Reshaping an antibody Fv against a DUF4351 domain

The starting design is an antibody Fv that sits on a mostly helical surface of a DUF4351 domain-containing protein from Lysinibacillus sp. FSL H8-0500.

Target sequence: MTLAEILRNEGREEGRQEGRQEGEMQALSRMTIIQLTQKFGELPEKLKHRISQANIEALNQIVSNIFTFSDLDEVKGYLFQ

Starting design: VH: EVQLVESGGGLIQPGGSLRLSCAASGLTSSFHQMSWVRQAPGKGLEWVSVIYPIGSTSYADSVKGRFTISRDNSKNTLYLQMNSLRAEDTAVYYCARDTMLNDSWGQGTLVTVSS VL: DIQMTQSPSSLSASVGDRVTITCQASQDELIIINWYQQKPGKAPKLLIYDTDDLKTGVPSRFSGSGSGTDFTFTISSLQPEDIATYYCQQESRYGWTFGQGTRLEIK

Structure prediction before any mutation:
């Protein structure tokens, strides 16, 4: 195995990992928007945008706590932590 | 409707300690994002600290290491422990919650740090 | 840490005038920009949240706009009850930061 082949393989694996993580975030943000919309109705466009920009930890916390939320305002605290 | 009432302010000497309380009523869930904001006499607003729903906290550099924000969800009460107080900590201290809904600020409690 | 530079620091205008206050954020990161009114002896009151969303019950003469690092607050026709100090405020993962404030007086 040449050095060039080793470097190409490392680049491919890094690309696959980044793509998987991005795909997981996109799917989780979409699911989060769907679930919040079902509970609270149509969401403000700016909130949907911020949910789509949230990291995976924030999204997981929102989804994990959605049944305890009494209003939409509680989502904001999870987006910035 | 959410109402916030601060207490615990007063006159204290430099180097002393005070604990401020913010009693919340009208909450329909156990906790929200809450902040302390202060205003020195004749000056602008200065953010002090925040506690998030999950319990993580952040502080302004001017108070880091001296002030501690905390909460007691069973009492719906937010606290600010202020240690090693300095003259520049003299201010009205407000508690505030999330700005997306209702203008939910307390009336403020005055802290005066003077010899 | 995100700094908010607000201008002008004070402003005098006549009833009916259009008033404009500006804020500039030190970083072009994802932030929420809010505008507050504070009258003497009172707690601050939120007028505009998230750049341009008018809070329920706030008169339509108040408005906000902006993007990136540059934000503007406008009173389209100044009224006597609008005497106050106005603050911009950012919210981000770093916490809150307020502008220095603009004291508005009526001539």
């Amino acid at each position: 195995m040449t050095l060039a082949e080793i470097l190409r393989n490392e680049g491919r694996e890094e690309g696959r990992q980044e793509g998987r993580q991005e795909g997981e975030m996109q799917a989780l943000s979409r699911m989060t928007i769907i679930q919040l919309t079902q509970k609270f109705g149509e969401l403000p466009e700016k909130l949907k945008h911020r949910i789509s920009q949230a990291n995976i930890e924030a999204l997981n916390q929102i989804v994990s706590n959605i049944f305890t939320f009494s209003d939409l305002d509680e989502v904001k605290g999870y987006l910035f932590q | 409707e959410v109402q916030l009432v601060e207490s615990g302010g007063g006159l204290i000497q430099p180097g002393g300690s005070l604990r401020l309380s913010c009693a919340a009523s009208g909450l329909t869930s156990s906790f929200h994002q809450m902040s302390w904001v202060r205003q020195a006499p004749g000056k602008g607003l200065e953010w002090v600290s925040v506690i998030y729903p999950i319990g993580s906290t952040s502080y302004a550099d001017s108070v880091k290491g001296r002030f501690t924000i905390s909460r007691d969800n069973s009492k719906n009460t937010l606290y600010l422990q202020m240690n090693s107080l300095r003259a520049e900590d003299t201010a009205v201290y407000y508690c505030a919650r999330d700005t997306m809904l209702n203008d939910s600020w307390g009336q403020g409690t005055l802290v005066t740090v003077s010899s | 840490d995100i700094q908010m530079t607000q201008s002008p620091s004070s402003l005098s205008a006549s009833v009916g005038d259009r008033v404009t206050i500006t804020c500039q954020a030190s970083q072009d990161e994802l932030i929420i920009i809010n505008w507050y009114q504070q009258k003497p002896g009172k707690a601050p009151k939120l007028l505009i949240y998230d750049t341009d969303d008018l809070k329920t019950g706030v008169p339509s003469r108040f408005s906000g706009s902006g993007s990136g690092t540059d934000f503007t607050f406008t009173i389209s026709s100044l009224q006597p009850e609008d005497i106050a100090t106005y603050y911009c405020q950012q919210e981000s993962r770093y916490g809150w930061t307020f502008g220095q404030g603009t004291r508005l007086e009526i001539k």

Heavy- and light-chain residues carry the prefixes H: and L:, and unprefixed residues belong to the target. Numbering is sequential along each chain. All structures and effects described here are computed predictions, not measurements.

The heavy chain's CDR-H1 touches Glu74, CDR-H2 lies over Gly77, Tyr78 and Gln81, and CDR-H3 meets Asp71, Asp73 and Lys76. The light chain sets acidic side chains against Lys46, Arg50 and Lys76, and also packs against Phe80. Each variant is made from the best design so far, called the parent, and compared with it.

The first swap, H:Met100Val, replaces a CDR-H3 side chain that rests against Asp73 and Lys76. What it does in the prediction is reduce binding. The variant cannot be placed reliably on the target, perhaps because a short, branched valine lacks methionine's reach and flexibility.

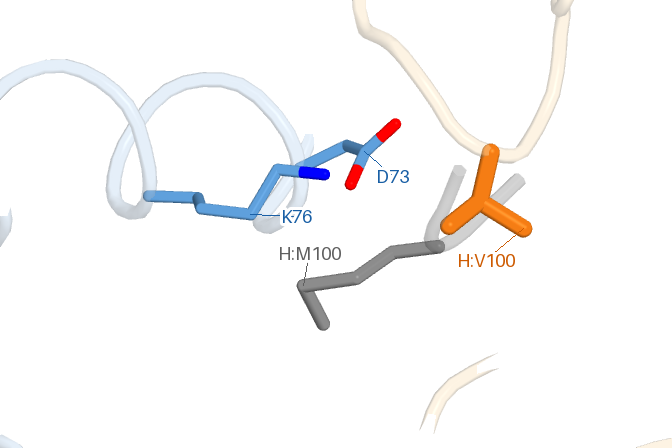
H:Met100Val near Asp73 and Lys76, with the old side chain gray, the new one orange and target residues blue. In every panel, a dashed line is a polar contact in that particular model; a bond that most other predictions lack is treated as absent in the text.

H:Pro53Glu alters CDR-H2 where the proline lies against Gly77 and Tyr78. Once it is in the sequence, predicted affinity is lower. No dependable binding mode emerges. A compact, nonpolar ring probably suits this close approach to the helix better than a flexible, charged side chain.

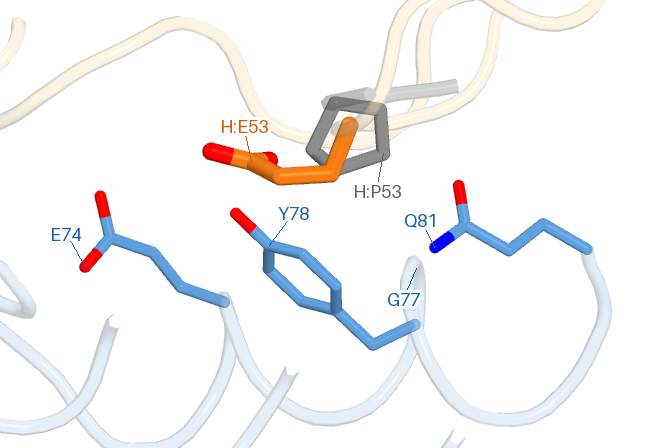
H:Pro53Glu laid onto the parent's pose, with Glu74, Gly77, Tyr78 and Gln81.

L:Leu30Ser shortens a CDR-L1 residue that only grazes Gln53. Scored against the parent, its modelled binding is judged equivalent. The serine makes no lasting target contact, and small gains and losses occur elsewhere. The leucine seems to contribute little, and the parent stays.

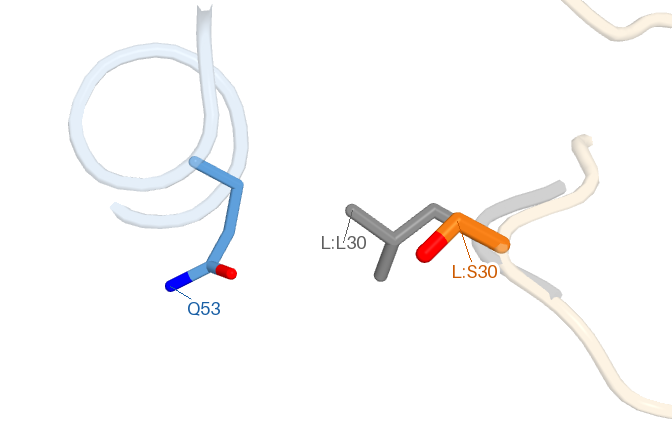
L:Leu30Ser beside Gln53.

L:Asp50Pro removes a CDR-L2 aspartate that forms a salt bridge with Arg50 and meets Lys46 through packing and a backbone hydrogen bond. The swap sharply reduces predicted binding, and the complex becomes uncertain. Proline has neither a negative charge nor a backbone NH, and it restricts the loop, so several losses may coincide.

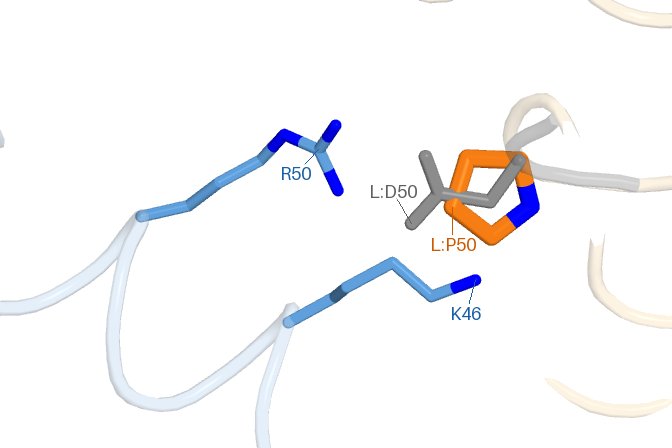
L:Asp50Pro laid onto the parent's pose, with Lys46 and Arg50.

L:Ser92Phe puts an aromatic ring in CDR-L3, where the serine just brushes Phe80. With it in place, affinity is expected to be lower. The model finds no convincing placement for the Fv. Two neighboring rings can pack well, but there may be no room for a second one here.

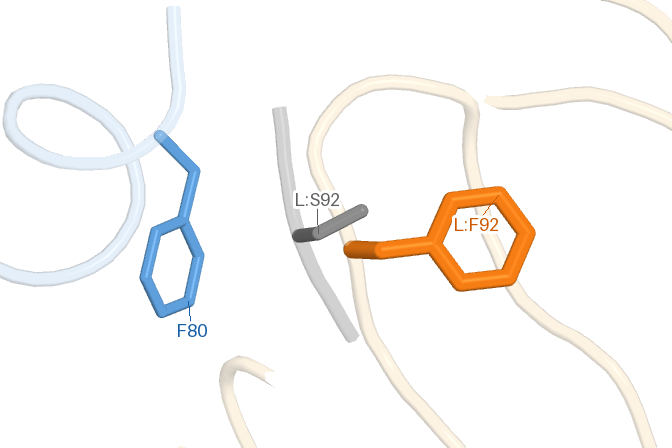
L:Ser92Phe beside Phe80.

L:Ser92Tyr replaces the same serine at the edge of Phe80 with a ring bearing a hydroxyl. Its computed binding is judged far worse than the parent's. Again the pose is unresolved. Both aromatic results fit a cramped site, with the longer tyrosine harder to accommodate.

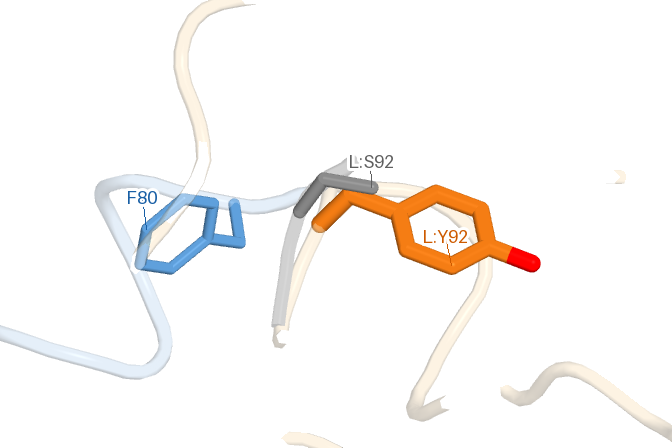
L:Ser92Tyr beside Phe80.

H:Leu101Tyr enlarges a CDR-H3 residue that lies against Asp71 and Asp73. The swap leaves predicted binding about as it was. Tyrosine keeps only the Asp73 contact, while nearby H:Thr99 gains a hydrogen bond to that aspartate. The position appears to tolerate a ring without profiting from it, and leucine stays.

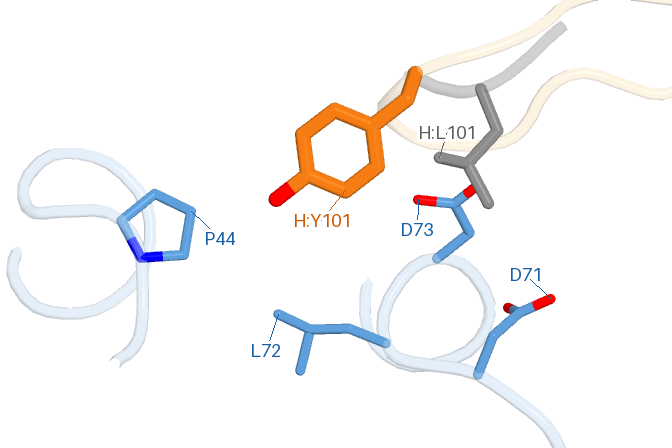
H:Leu101Tyr with Pro44, Asp71, Leu72 and Asp73.

H:Phe31Arg changes a CDR-H1 residue that scarcely reaches Glu74. Once it is in the sequence, predicted affinity is higher. The arginine packs against Glu74 and donates a hydrogen bond to the backbone of Thr68. A long, positive side chain plausibly suits this acidic edge, where it can reach polar groups that phenylalanine cannot use. This variant becomes the parent.

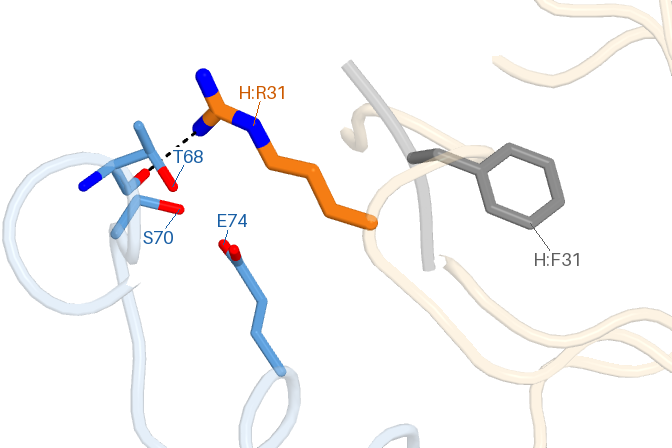
H:Phe31Arg with Thr68, Ser70 and Glu74.

L:Glu91Gln neutralizes the CDR-L3 glutamate that forms a salt bridge with Lys76. Against the new parent, its modelled binding is judged worse. Glutamine still hydrogen-bonds to the lysine. Since the two side chains have nearly the same shape, the lost charge is the likely cause.

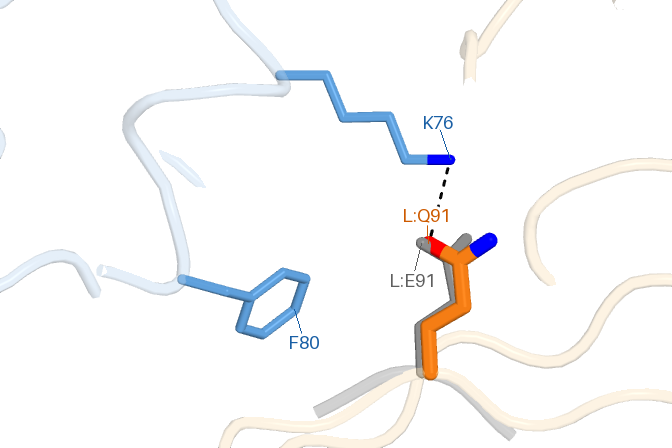
L:Glu91Gln with Lys76 and Phe80.

H:Thr99Lys replaces a CDR-H3 threonine that, in this parent, touches and hydrogen-bonds to Asp73. The predicted effect is to reduce binding. Lysine gains a salt bridge to Asp71 and still touches Asp73, but the hydrogen bond goes, as do contacts from H:His32 to Glu74, H:Ile54 to Tyr78 and H:Met100 to Leu47. The new charge pair may not repay the disturbance to its neighbors.

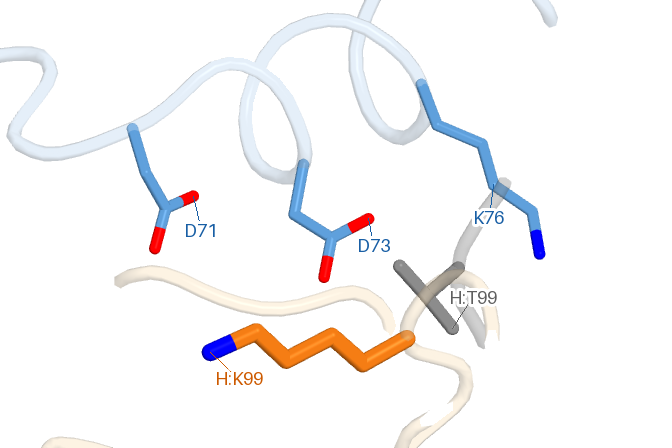
H:Thr99Lys with Asp71, Asp73 and Lys76.

H:Thr99Gly removes that threonine side chain altogether, along with its hydrogen bond to Asp73. With this swap, affinity is expected to be higher. Glycine itself hardly touches the target, but H:Arg97 now forms a salt bridge with Asp71, and H:Met100 gains contact with Leu72 and a backbone hydrogen bond to Asp73. Extra room or backbone freedom probably lets the loop settle, outweighing a lost salt bridge between L:Asp53 and Lys46. The glycine is carried forward.

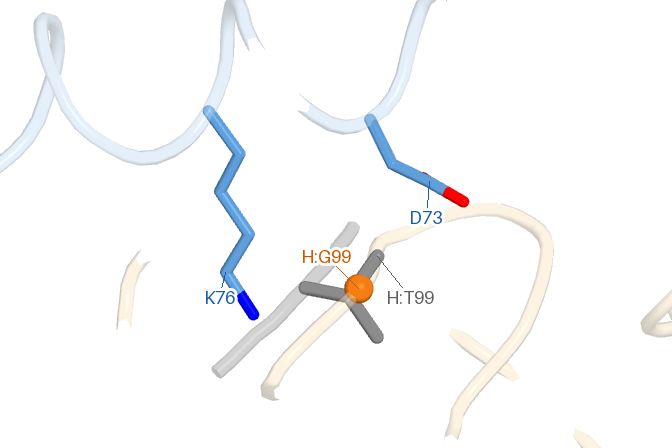
H:Thr99Gly with Asp73 and Lys76.

H:Gly99Met restores a side chain, now an unbranched, nonpolar one, where the glycine skims Asp73 and Lys76. Its computed binding is judged worse than the parent's. Methionine packs against Asp73, but H:Arg97 loses its salt bridge and H:Leu101 loses contact with Leu72. As with lysine, a long side chain seems to gain contact at the expense of the surrounding interface.

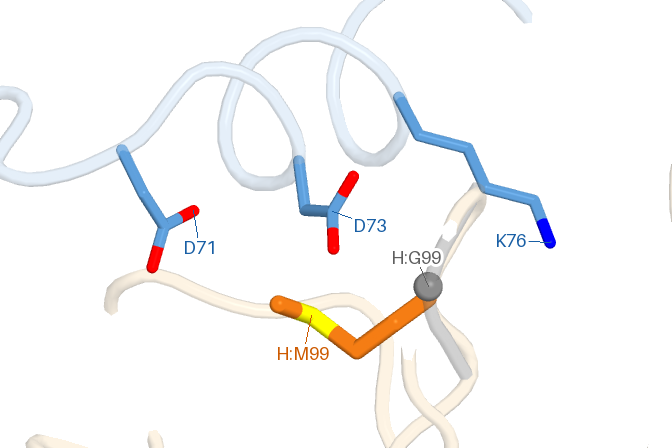
H:Gly99Met with Asp71, Asp73 and Lys76.

L:Glu91Arg reverses the charge of the glutamate that pairs with Lys76 and now also touches Phe80. It greatly reduces predicted binding, leaving no trustworthy model of the complex. Alongside the glutamine result, this suggests that removing the attraction to Lys76 is costly, and that facing the lysine with a larger, positive group is costlier still.

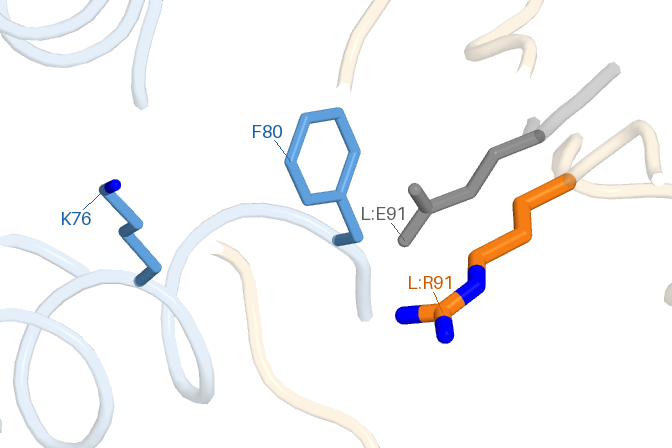
L:Glu91Arg with Lys76 and Phe80.

H:Tyr52Phe takes the hydroxyl from a CDR-H2 ring that contacts Gly77, Phe80 and Gln81. Predicted affinity is essentially unchanged. Phenylalanine makes only glancing contact with Gly77 and Phe80, so the hydroxyl and the closer packing apparently add little. The parent keeps its tyrosine.

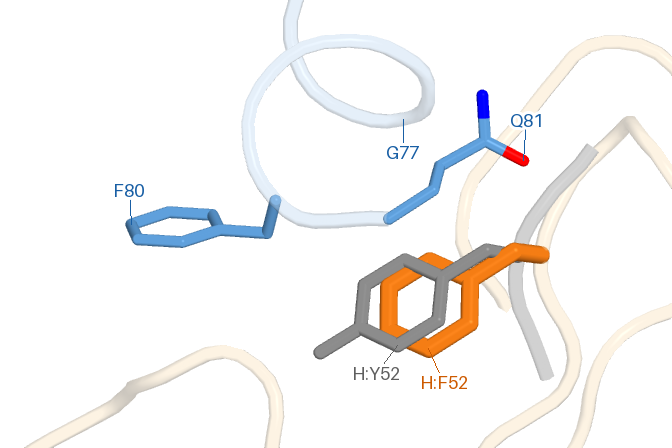
H:Tyr52Phe with Gly77, Phe80 and Gln81.

L:Ile32Arg introduces a charge in CDR-L1, where isoleucine packs against Arg50 and Phe80. Its modelled binding is judged equivalent to the parent's. Arginine keeps both contacts, presumably through its long hydrocarbon stem, but brings its charge close to Lys76. Elsewhere, H:Arg31 gains a salt bridge to Glu74 while H:Arg97 loses its own to Asp71. The changes may cancel, and the parent is retained.

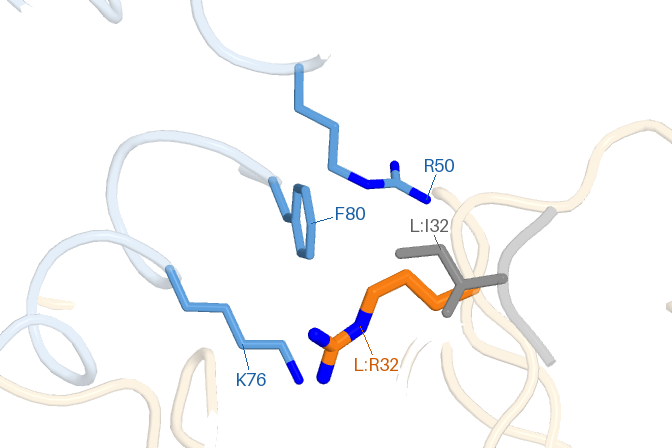
L:Ile32Arg with Arg50, Lys76 and Phe80.

H:His32Asn + H:Gln33Leu + H:Asp98Ile + L:Ile32Arg alters three loops at once. In the parent, H:His32 contacts Asp71, Asp73 and Glu74, H:Gln33 grazes Lys76 and Gly77, H:Asp98 now only brushes Lys76, and L:Ile32 lies against Arg50 and Phe80. Together the swaps boost predicted binding.

H:Asn32 keeps only the Glu74 contact, H:Leu33 packs against Lys76 and Gly77, and H:Ile98 makes a backbone hydrogen bond to Lys76. L:Arg32 sits as it did alone, and H:Arg31 again pairs with Glu74. Leucine may cover the helix better, and isoleucine removes a negative charge that lay near Asp73 in the starting design. No single swap can be credited, since only L:Ile32Arg has been tried alone and it made no clear difference. All four pass into the new parent.

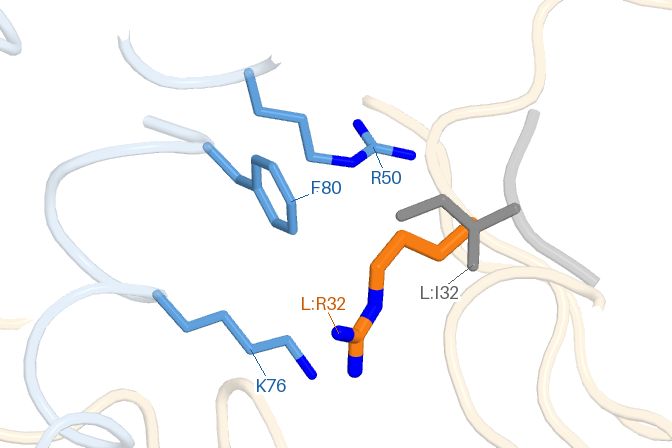
L:Ile32Arg within the combined variant, with Arg50, Lys76 and Phe80.

L:Ile31Asp changes a CDR-L1 residue that touches Phe80 and makes a backbone hydrogen bond to Arg50. Affinity is expected to stay about the same. Aspartate keeps both contacts and forms no salt bridge with Arg50, which suggests that backbone position matters more here than side-chain chemistry. Isoleucine is kept.

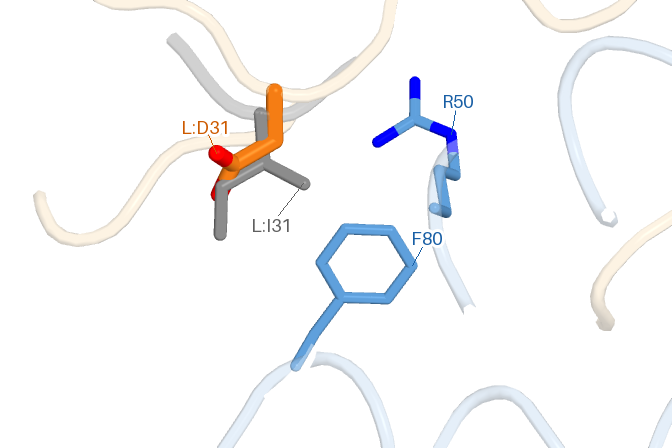
L:Ile31Asp with Arg50 and Phe80.

H:Gly99Arg places a large, positive side chain where the glycine lightly touches Asp73 and Lys76. Its computed binding is judged far worse than the parent's, and the Fv has no well-defined position on the target. Despite the nearby acids, the result agrees with those for lysine and methionine: this position seems to lack room for a long side chain.

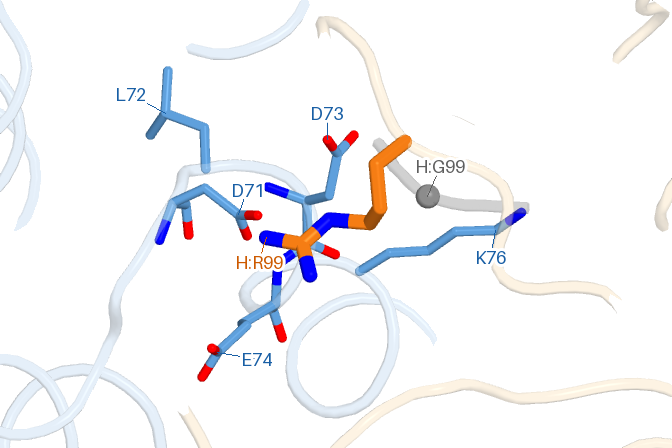
H:Gly99Arg laid onto the parent's pose, with Asp71, Leu72, Asp73, Glu74 and Lys76.

The best design overall therefore carries H:Phe31Arg + H:His32Asn + H:Gln33Leu + H:Asp98Ile + H:Thr99Gly + L:Ile32Arg. It is predicted to bind far better than the starting design, and its interface is modelled with confidence.

Final design: VH: EVQLVESGGGLIQPGGSLRLSCAASGLTSSRNLMSWVRQAPGKGLEWVSVIYPIGSTSYADSVKGRFTISRDNSKNTLYLQMNSLRAEDTAVYYCARIGMLNDSWGQGTLVTVSS VL: DIQMTQSPSSLSASVGDRVTITCQASQDELIRINWYQQKPGKAPKLLIYDTDDLKTGVPSRFSGSGSGTDFTFTISSLQPEDIATYYCQQESRYGWTFGQGTRLEIK

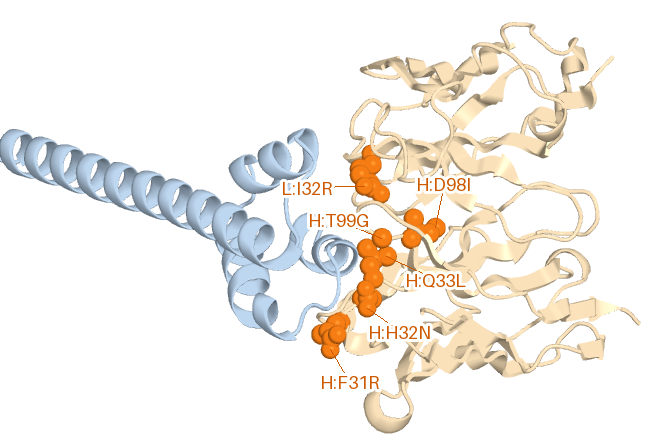
The final complex, with the target pale blue, the binder pale orange and side chains that differ from the start as orange spheres.

Against this target, the predictions favor a binder that matches two oppositely charged regions. The acidic stretch suits arginines at H:31, which reaches Glu74 and the Thr68 backbone, and at H:97, which pairs with Asp71. The basic side suits carboxylates: L:Glu91 for Lys76, L:Asp50 for Arg50, and L:Asp52 and L:Asp53 for Lys46, although those last two are untested by swaps.

Between these regions, the predictions favor close fit. Glycine at H:99 appears to let the backbone of H:100 through H:102 hydrogen-bond to Asp73. A long, flexible methionine at H:100 spans Leu47, Asp73, Lys76, Leu79 and Phe80, while compact H:Pro53 covers Gly77 and Tyr78. H:Asn32, H:Leu33, H:Ile98 and L:Arg32 are favored only as a set. Positions L:30, L:31, L:32, H:52 and H:101 each tolerate the single alternative tried.

The changes to avoid, by these predictions, are long side chains at H:99, aromatic rings at L:92, a neutral or positive residue at L:91, proline at L:50, glutamate at H:53 and valine at H:100.